# Antibody edits against a DjlA-like domain

The target is a co-chaperone DjlA N-terminal domain-containing protein from Hyphomicrobiales.

Target sequence: MTKSLDHHEALIYTMVTTSAVDRTMSGAELARIGEIVSHLPIFADYDANGLVDASQACGELLGSESGLDIVLDLVRSSLPMRLRETAYALALEIAAADLDVRPEETRFLELLAEALEIDMLTKSAIERGIRARNQVL

Starting antibody Fv, numbered sequentially along each chain: VH: QVQLVQSGAEVKKPGASVKVSCKASGYIITDYLMNWMRQAPGQGLEWMGWILANGSLTTYADKFQGRVTFTLDTSISTAYMELSRLRSDDTAVYYCARELDERGAQLLYWGQGTLVTVSS VL: DVVMTQSPLSLPVTLGQPASISCRSSQSLRFIFGTNSLHWYLQKPGQSPQLLIYLASNRASGVPDRFSGSGSGTDFTLKISRVEAEDVGVYYCMQNLFFLATFGQGTKLEIK

This is the structural model for those sequences.
Amino acid sequence: MTKSLDHHEALIYTMVTTSAVDRTMSGAELARIGEIVSHLPIFADYDANGLVDASQACGELLGSESGLDIVLDLVRSSLPMRLRETAYALALEIAAADLDVRPEETRFLELLAEALEIDMLTKSAIERGIRARNQVL
Amino acid sequence: QVQLVQSGAEVKKPGASVKVSCKASGYIITDYLMNWMRQAPGQGLEWMGWILANGSLTTYADKFQGRVTFTLDTSISTAYMELSRLRSDDTAVYYCARELDERGAQLLYWGQGTLVTVSS
Amino acid sequence: DVVMTQSPLSLPVTLGQPASISCRSSQSLRFIFGTNSLHWYLQKPGQSPQLLIYLASNRASGVPDRFSGSGSGTDFTLKISRVEAEDVGVYYCMQNLFFLATFGQGTKLEIK
Repeated sequence: MTKSLDHHEALIYTMVTTSAVDRTMSGAELARIGEIVSHLPIFADYDANGLVDASQACGELLGSESGLDIVLDLVRSSLPMRLRETAYALALEIAAADLDVRPEETRFLELLAEALEIDMLTKSAIERGIRARNQVL
Repeated sequence: QVQLVQSGAEVKKPGASVKVSCKASGYIITDYLMNWMRQAPGQGLEWMGWILANGSLTTYADKFQGRVTFTLDTSISTAYMELSRLRSDDTAVYYCARELDERGAQLLYWGQGTLVTVSS
Repeated sequence: DVVMTQSPLSLPVTLGQPASISCRSSQSLRFIFGTNSLHWYLQKPGQSPQLLIYLASNRASGVPDRFSGSGSGTDFTLKISRVEAEDVGVYYCMQNLFFLATFGQGTKLEIK
């Protein structure tokens, strides 16, 4: 039997994995996840003191054999259907934080959308919304 | 230029507490992890933990859990490490260090070190 | 807890000769896509540590090209192709995978 996550953990694992796909995760990336957890309504009842422990648990799985596949399977099996779009949107927000999405982040976003069964129209709408929110002159 | 300037040497008795400061310049202190290390005389480097973002997140190495507290005062761009219930084996040089940048966690910028001597 | 083990702990070297320092971790430091969260520092006498090599093989800015790092997973090596007098000090490997950091014991390099 595969261990399941609660929906907060699944969203955190999604954000941590997005931050960590190309190298080690930095303090600035952890700070951004912490701000999301502190402000986003889905996390209103989440104890943010658990964020570091959840991030470490995710990182340990990512470092294991086939760790990325394991994390993707956990996230898929643990998220209610209505939160799958939320997970994709958060991953994209993390990847787009400095307006320079890395190839590894793009690859992960494609894998995540496939694992969460996000249709192309929904995916495109989320991507357009995130791009519009982050545009500069 | 990123610079980390630490407070001066301190002499303490066993059972006391010490609070070492690390004043940052050249960056916004809340955007990066501030790590703390120590080095006993003639010994190697020992990681104590880090603090991020106005103290909203901290991690302490297991050895120091319950005795060490990290805080920030963003108004003066200064990080603090307080170690309580001091013992003679806490005699060491204490360092603050900052990670490289937003994408790198390696410790590029180090303070000059603060000698804390614990003696009866 | 990830344990970092360096060898040798003392390394006397003749000026101008190569030097090599080994670092072994109790767990793999390899991350997704093949990067390794392993860094090398030099602490010269009376100074704070300074970064030499990051992510196993990348030289930090200002570090001479006689320094090189290699290895992956659990086994890493720092090499100095020709030791100079200014290279004297204690060399540390450090891992910080998953937000916890661990230093090796240090290797003291001396000119004999």

All structures here are computer models, and every effect on binding is predicted from them rather than measured.

## The heavy CDR3 and other contact loops

Q: What happens when heavy Gly104, in CDR3, changes to Asn?

A: The design ranks better. Glycine only grazes target Ser26, whereas asparagine hydrogen-bonds to target Arg23, whose charged end probably suits a neutral amide. This variant becomes the working design.

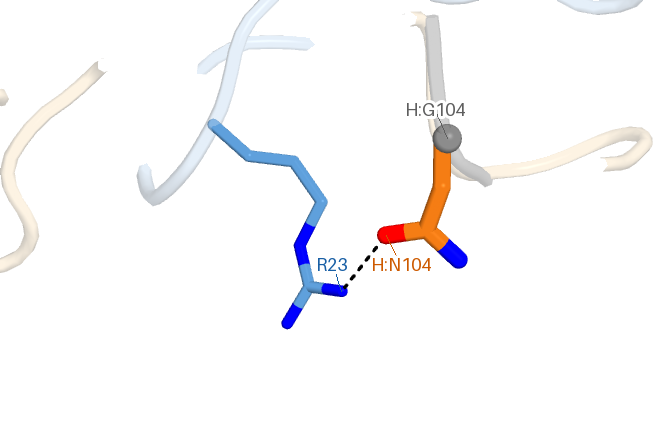
Heavy Gly104 to Asn beside target Arg23, with the old residue gray, the new orange and the target blue. Each close-up shows one of several predicted models, with close polar atoms joined by dashes; some don't hold up in repeat predictions, and the text doesn't count them.

Q: How does heavy Asn104 to Arg fare with light Phe99 to Tyr?

A: Computed binding goes down. Arginine gives up the hydrogen bond to target Arg23 and may be repelled by its charge. In light CDR3, tyrosine keeps target Met25 and Ser55 but trades Gln56 for Leu30. Neither edit is kept.

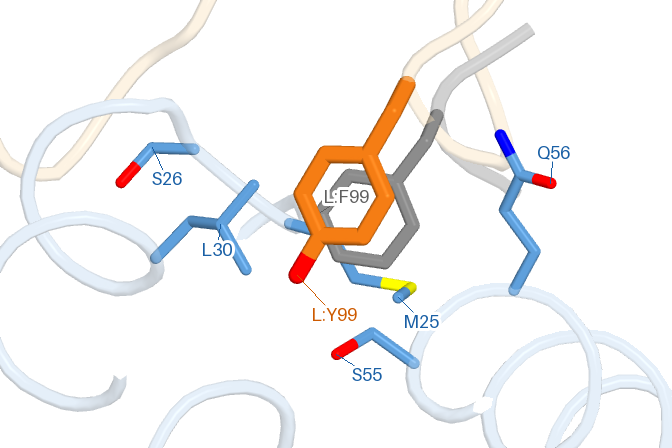
Light Phe99 to Tyr near target Met25, Leu30, Ser55 and Gln56.

Q: What follows from heavy Asp31 to Ile plus heavy Asn104 to Tyr?

A: The pair ranks far worse and is dropped. Heavy CDR1 loses its backbone hydrogen bond with target Ala28, and tyrosine rests against target Arg23 without bonding to it. Either polar loss could contribute.

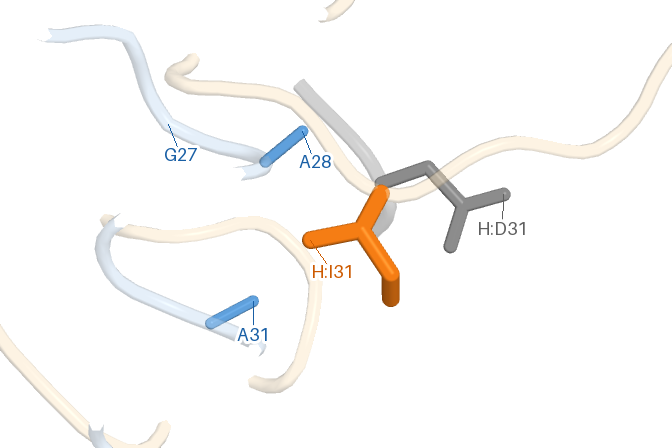
Heavy Asp31 to Ile near target Gly27, Ala28 and Ala31.

Q: What is the effect of heavy Arg103 to Lys with light Thr35 to Tyr?

A: Computed binding falls, so both are discarded. Lysine forms a salt bridge with target Asp98 in place of arginine's hydrogen bond to its backbone. In light CDR1, tyrosine lies against target Asp22 and Arg23 but lacks threonine's bond to the Asp22 backbone. Light Phe33 also loses its backbone bond with target Val21.

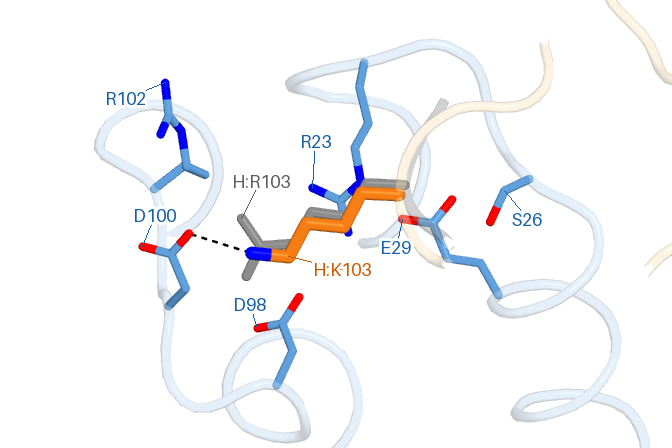
Heavy Arg103 to Lys near target Arg23, Asp98 and Arg102.

Q: Where do heavy Asp31 to Ala and light Thr35 to Asn leave the design?

A: It ranks about the same, and neither is adopted. Alanine preserves the backbone bond with target Ala28, and asparagine still bonds to the backbone of target Asp22. These links may matter more than which residues supply them.

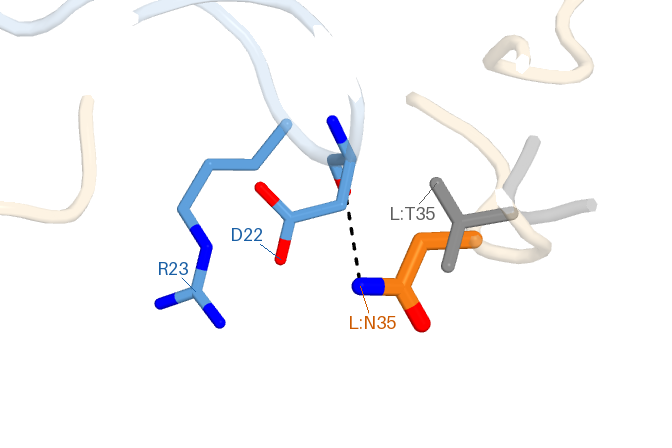
Light Thr35 to Asn beside target Asp22 and Arg23.

## The light loops and their heavy-chain neighbors

Q: How does heavy Thr58 to Leu do alongside light Phe99 to Leu?

A: Computed binding goes up, and both join the working design. Heavy position 58, in CDR2, only brushes target Val52 with either side chain. Light Leu99 retains target Met25 and Gln56 while letting go of Ser55. The contacts do not explain the gain.

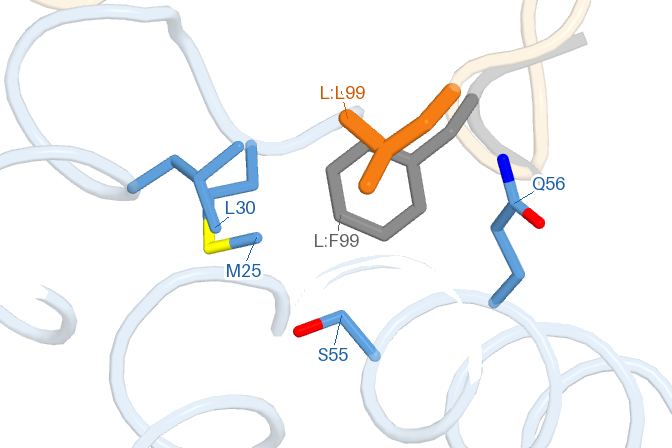
Light Phe99 to Leu near target Met25, Ser55 and Gln56.

Q: What comes of heavy Leu108 to Ala with light Ile32 to Pro?

A: This step ranks better, and both edits carry forward. Heavy position 108 has no lasting target contact before or after. Proline, like isoleucine, sits against target Val21, Leu62 and Leu68, while light Phe31 gains target Val21 and light Phe33 gains target Leu111. Proline may stiffen the loop in a useful shape, though its contribution is not isolated.

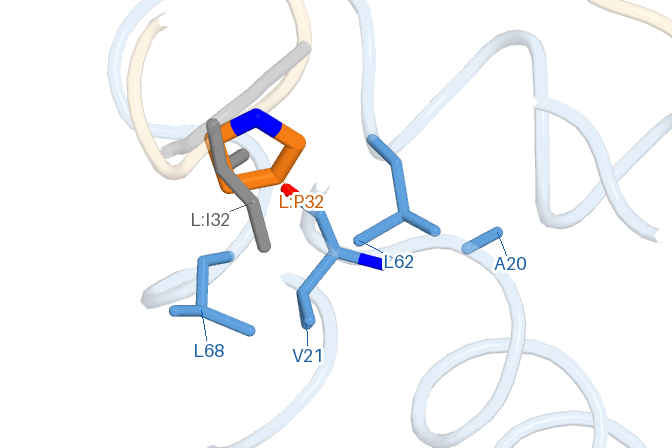
Light Ile32 to Pro near target Val21, Leu62 and Leu68.

Q: What do light Phe31 to Ser and light Phe33 to Glu do together?

A: Computed binding drops sharply, so both rings stay. Serine bonds to the backbone of target Val21 and Asp22 but no longer covers Arg23 and Thr24. Glutamate makes a salt bridge with target Arg107 but abandons Leu68, Phe108 and Leu111. The new polar links apparently cannot replace the buried surface.

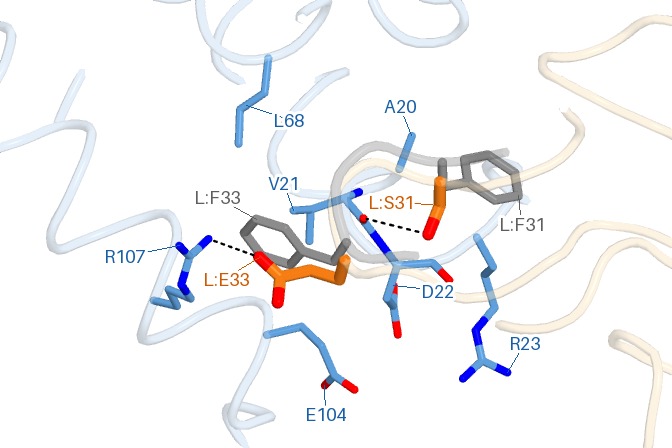
Light Phe31 to Ser and Phe33 to Glu near target Val21, Asp22 and Arg107.

Q: How about heavy Ala105 to Leu with light Thr35 to Trp?

A: The variant ranks worse and is set aside. Leucine touches target Thr24, just as alanine does. Tryptophan spreads over target Asp22 and Arg23, bonding to Asp22 through its backbone. Light Asn96 loses its hydrogen bond to target Thr24, perhaps because the added bulk crowds this loop.

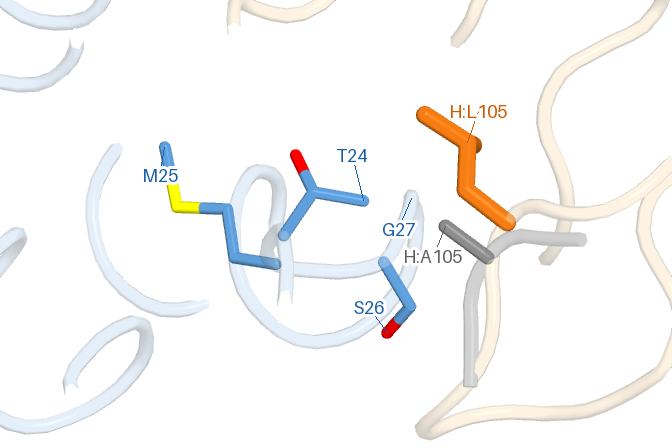
Heavy Ala105 to Leu near target Thr24, Met25 and Ser26.

Q: What results from light Phe33 to Leu plus light Thr35 to Ile?

A: The design ranks far worse, and neither edit survives. Leucine holds target Val21 and Glu104 but misses Leu68, Arg107, Phe108 and Leu111. Isoleucine, lacking a hydroxyl, touches target Asp22 without threonine's hydrogen bond.

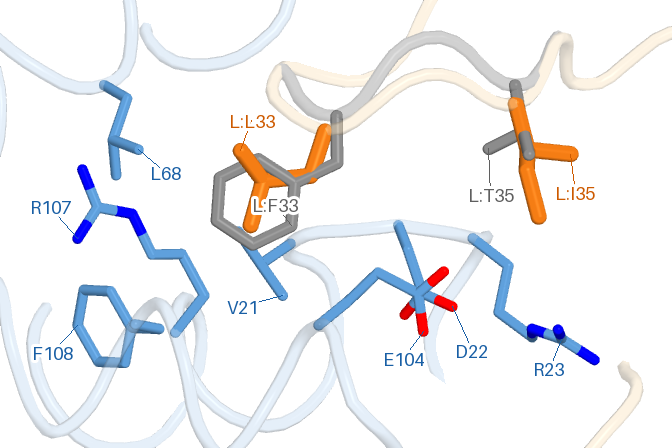
Light Phe33 to Leu and Thr35 to Ile near target Val21, Asp22 and Glu104.

Q: Suppose light Phe31 changes to Gly and light Leu99 to Phe?

A: Computed binding goes down, and the working design stands. Glycine leaves only a faint touch on target Arg23 where the ring covers Val21 through Thr24, and light Phe33 loses its backbone bond with target Val21. Light Phe99 keeps target Met25, exchanging Gln56 for Leu30 and Ser55. Either edit could carry the cost.

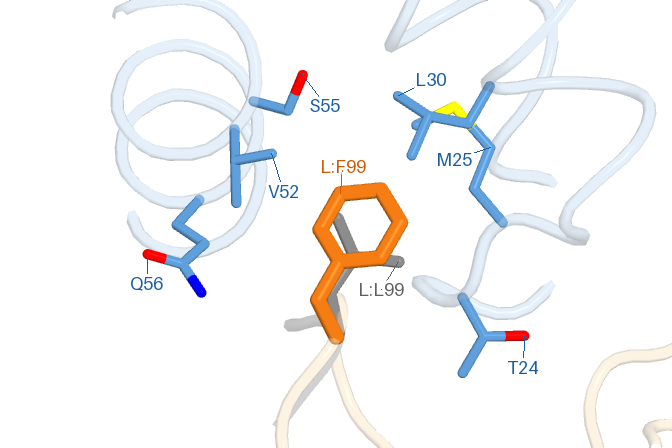
Light Leu99 to Phe near target Met25, Leu30, Ser55 and Gln56.

Q: What does light Phe33 to Ile do by itself?

A: It ranks worse, so phenylalanine stays. Isoleucine keeps most of the ring's partners but misses target Leu111, and light Thr35 loses its bond to target Asp22. Hydrophobic character alone seems insufficient here; the ring's reach and shape probably matter too.

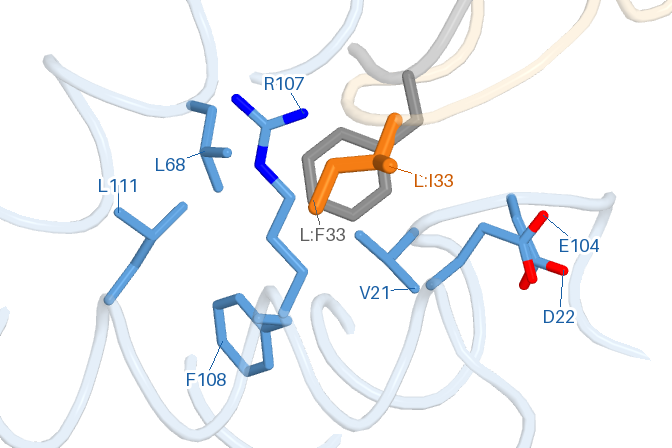
Light Phe33 to Ile near target Val21, Leu68, Phe108 and Leu111.

Q: How does the design respond to light Leu97 to Val?

A: Computed binding is essentially unchanged, and leucine is retained. Either side chain only skims target Thr24. Light Pro32 slips away from target Leu62 at no evident cost.

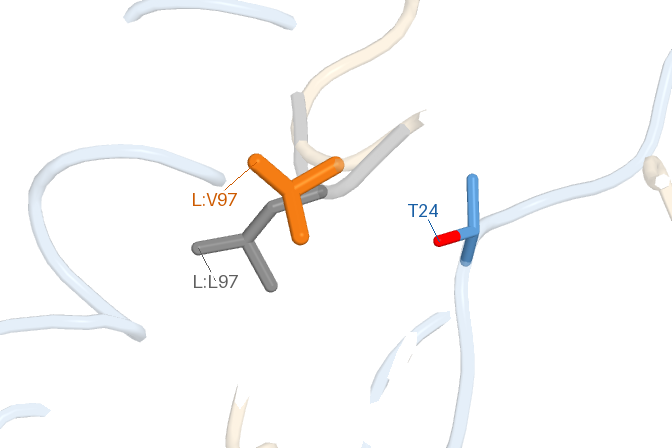
Light Leu97 to Val beside target Thr24.

## Around target Arg23 to Ala31

Q: What happens with heavy Leu33 to Met, in CDR1?

A: The ranking holds about level, and the edit is not taken up. Both side chains rest on target Gly27, which appears to accept either of these similarly sized nonpolar groups.

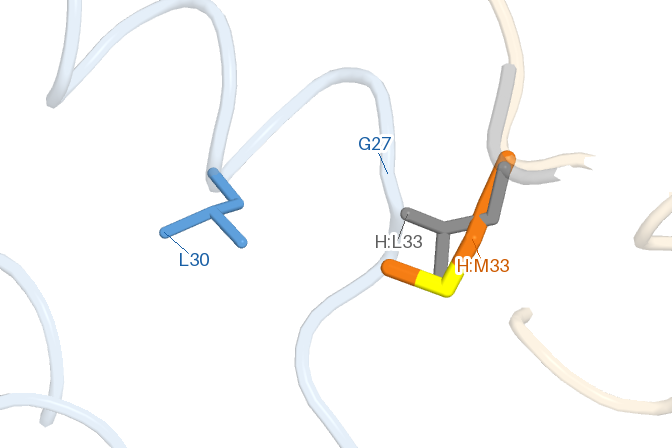
Heavy Leu33 to Met near target Gly27 and Leu30.

Q: How do heavy Glu99 to Ser and light Ser37 to Leu fare?

A: Computed binding falls steeply, and both are rejected. Glutamate touches target Ser26 and bonds to the Gly27 backbone, probably a good match for the exposed amides at a helix's start. Serine makes no lasting contact. Leucine meets target Arg23 and Thr24 but forfeits the hydrogen bond to Thr24, and light Phe31 loses much of its hold on that loop.

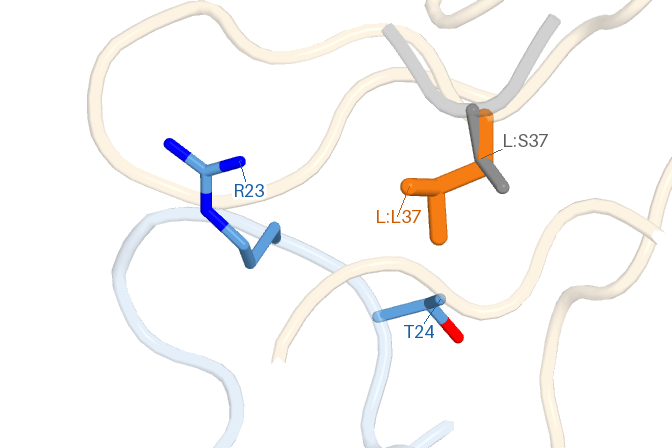
Light Ser37 to Leu beside target Arg23 and Thr24.

Q: What is the effect of heavy Arg103 to Gly with heavy Asn104 to Tyr?

A: The pair ranks worse and is left out. Glycine removes the salt bridges with target Asp98 and Glu105 and the bond to the Ala95 backbone. Tyrosine again contacts target Arg23 without a hydrogen bond. Any relief from repulsion by target Arg102 seems too small to compensate.

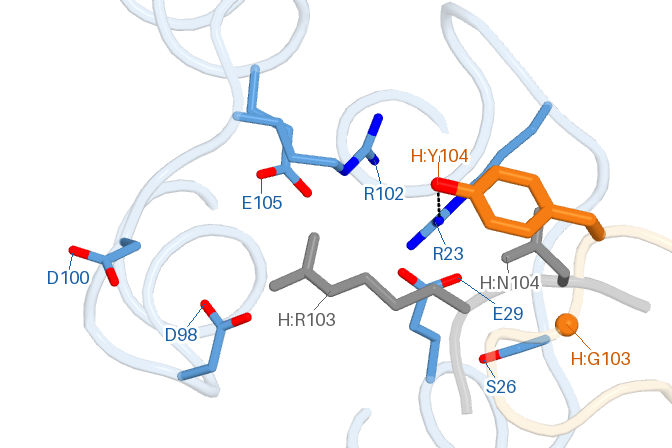
Heavy Arg103 to Gly and Asn104 to Tyr near target Arg23, Asp98, Arg102 and Glu105.

Q: What follows from heavy Leu33 to Tyr plus heavy Leu52 to Tyr?

A: This step ranks far worse, so both leucines remain. Heavy Tyr33 touches more target surface and bonds to the backbone of target Met25 and Ser26. Heavy Tyr52, in CDR2, keeps target Gly27 and Ala31 but loses Leu30. Crowding is possible, but the contacts do not explain so large a drop.

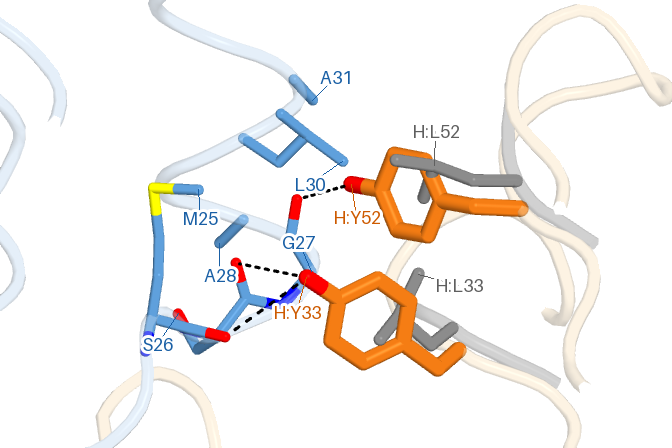
Heavy Leu33 to Tyr and Leu52 to Tyr near target Met25, Ser26, Gly27 and Leu30.

## The whole interface

The best design combines heavy Thr58 to Leu, Gly104 to Asn and Leu108 to Ala with light Ile32 to Pro and Phe99 to Leu. It ranks far better than the start, and its interface is predicted with confidence.

Final sequence: VH: QVQLVQSGAEVKKPGASVKVSCKASGYIITDYLMNWMRQAPGQGLEWMGWILANGSLLTYADKFQGRVTFTLDTSISTAYMELSRLRSDDTAVYYCARELDERNAQLAYWGQGTLVTVSS VL: DVVMTQSPLSLPVTLGQPASISCRSSQSLRFPFGTNSLHWYLQKPGQSPQLLIYLASNRASGVPDRFSGSGSGTDFTLKISRVEAEDVGVYYCMQNLFLLATFGQGTKLEIK

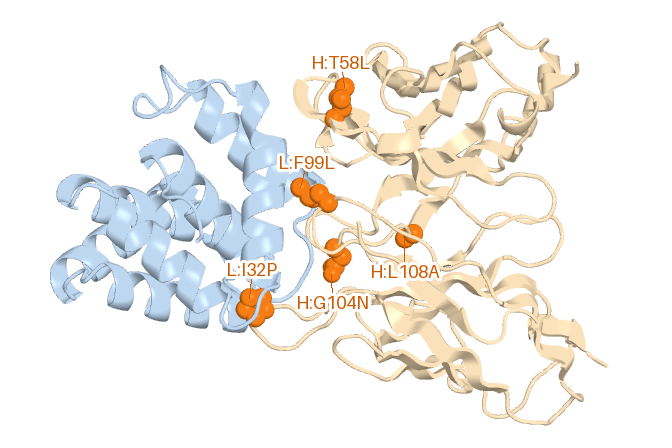
The final complex, with the target pale blue, the binder pale orange and side chains that differ from the start as orange spheres.

The predictions favor a binder that surrounds the target's Val21 to Ser26 loop and covers the nearby helices. On the light chain, that means aromatic rings at 31 and 33 with proline between them. Light Phe33, reaching target Leu68, Phe108 and Leu111, has the clearest support. Small polar side chains at light 35 and 37 supply hydrogen bonds, and leucine suits light 99.

On the heavy chain, they favor Asn104 for target Arg23, acidic Glu99 for the target Gly27 backbone, and basic Arg103 for target Asp98 and Glu105. Medium nonpolar side chains at heavy 33 and 52 cover the helix beginning at target Gly27, beside the untested heavy Trp50 and Leu57.

Most of this evidence comes from paired edits, so single positions remain uncertain. Within that limit, the predictions argue against removing the light CDR1 rings, putting bulky side chains at light 35, light 37 or heavy 104, shortening heavy 99 or 103, and placing tyrosines at both heavy 33 and 52.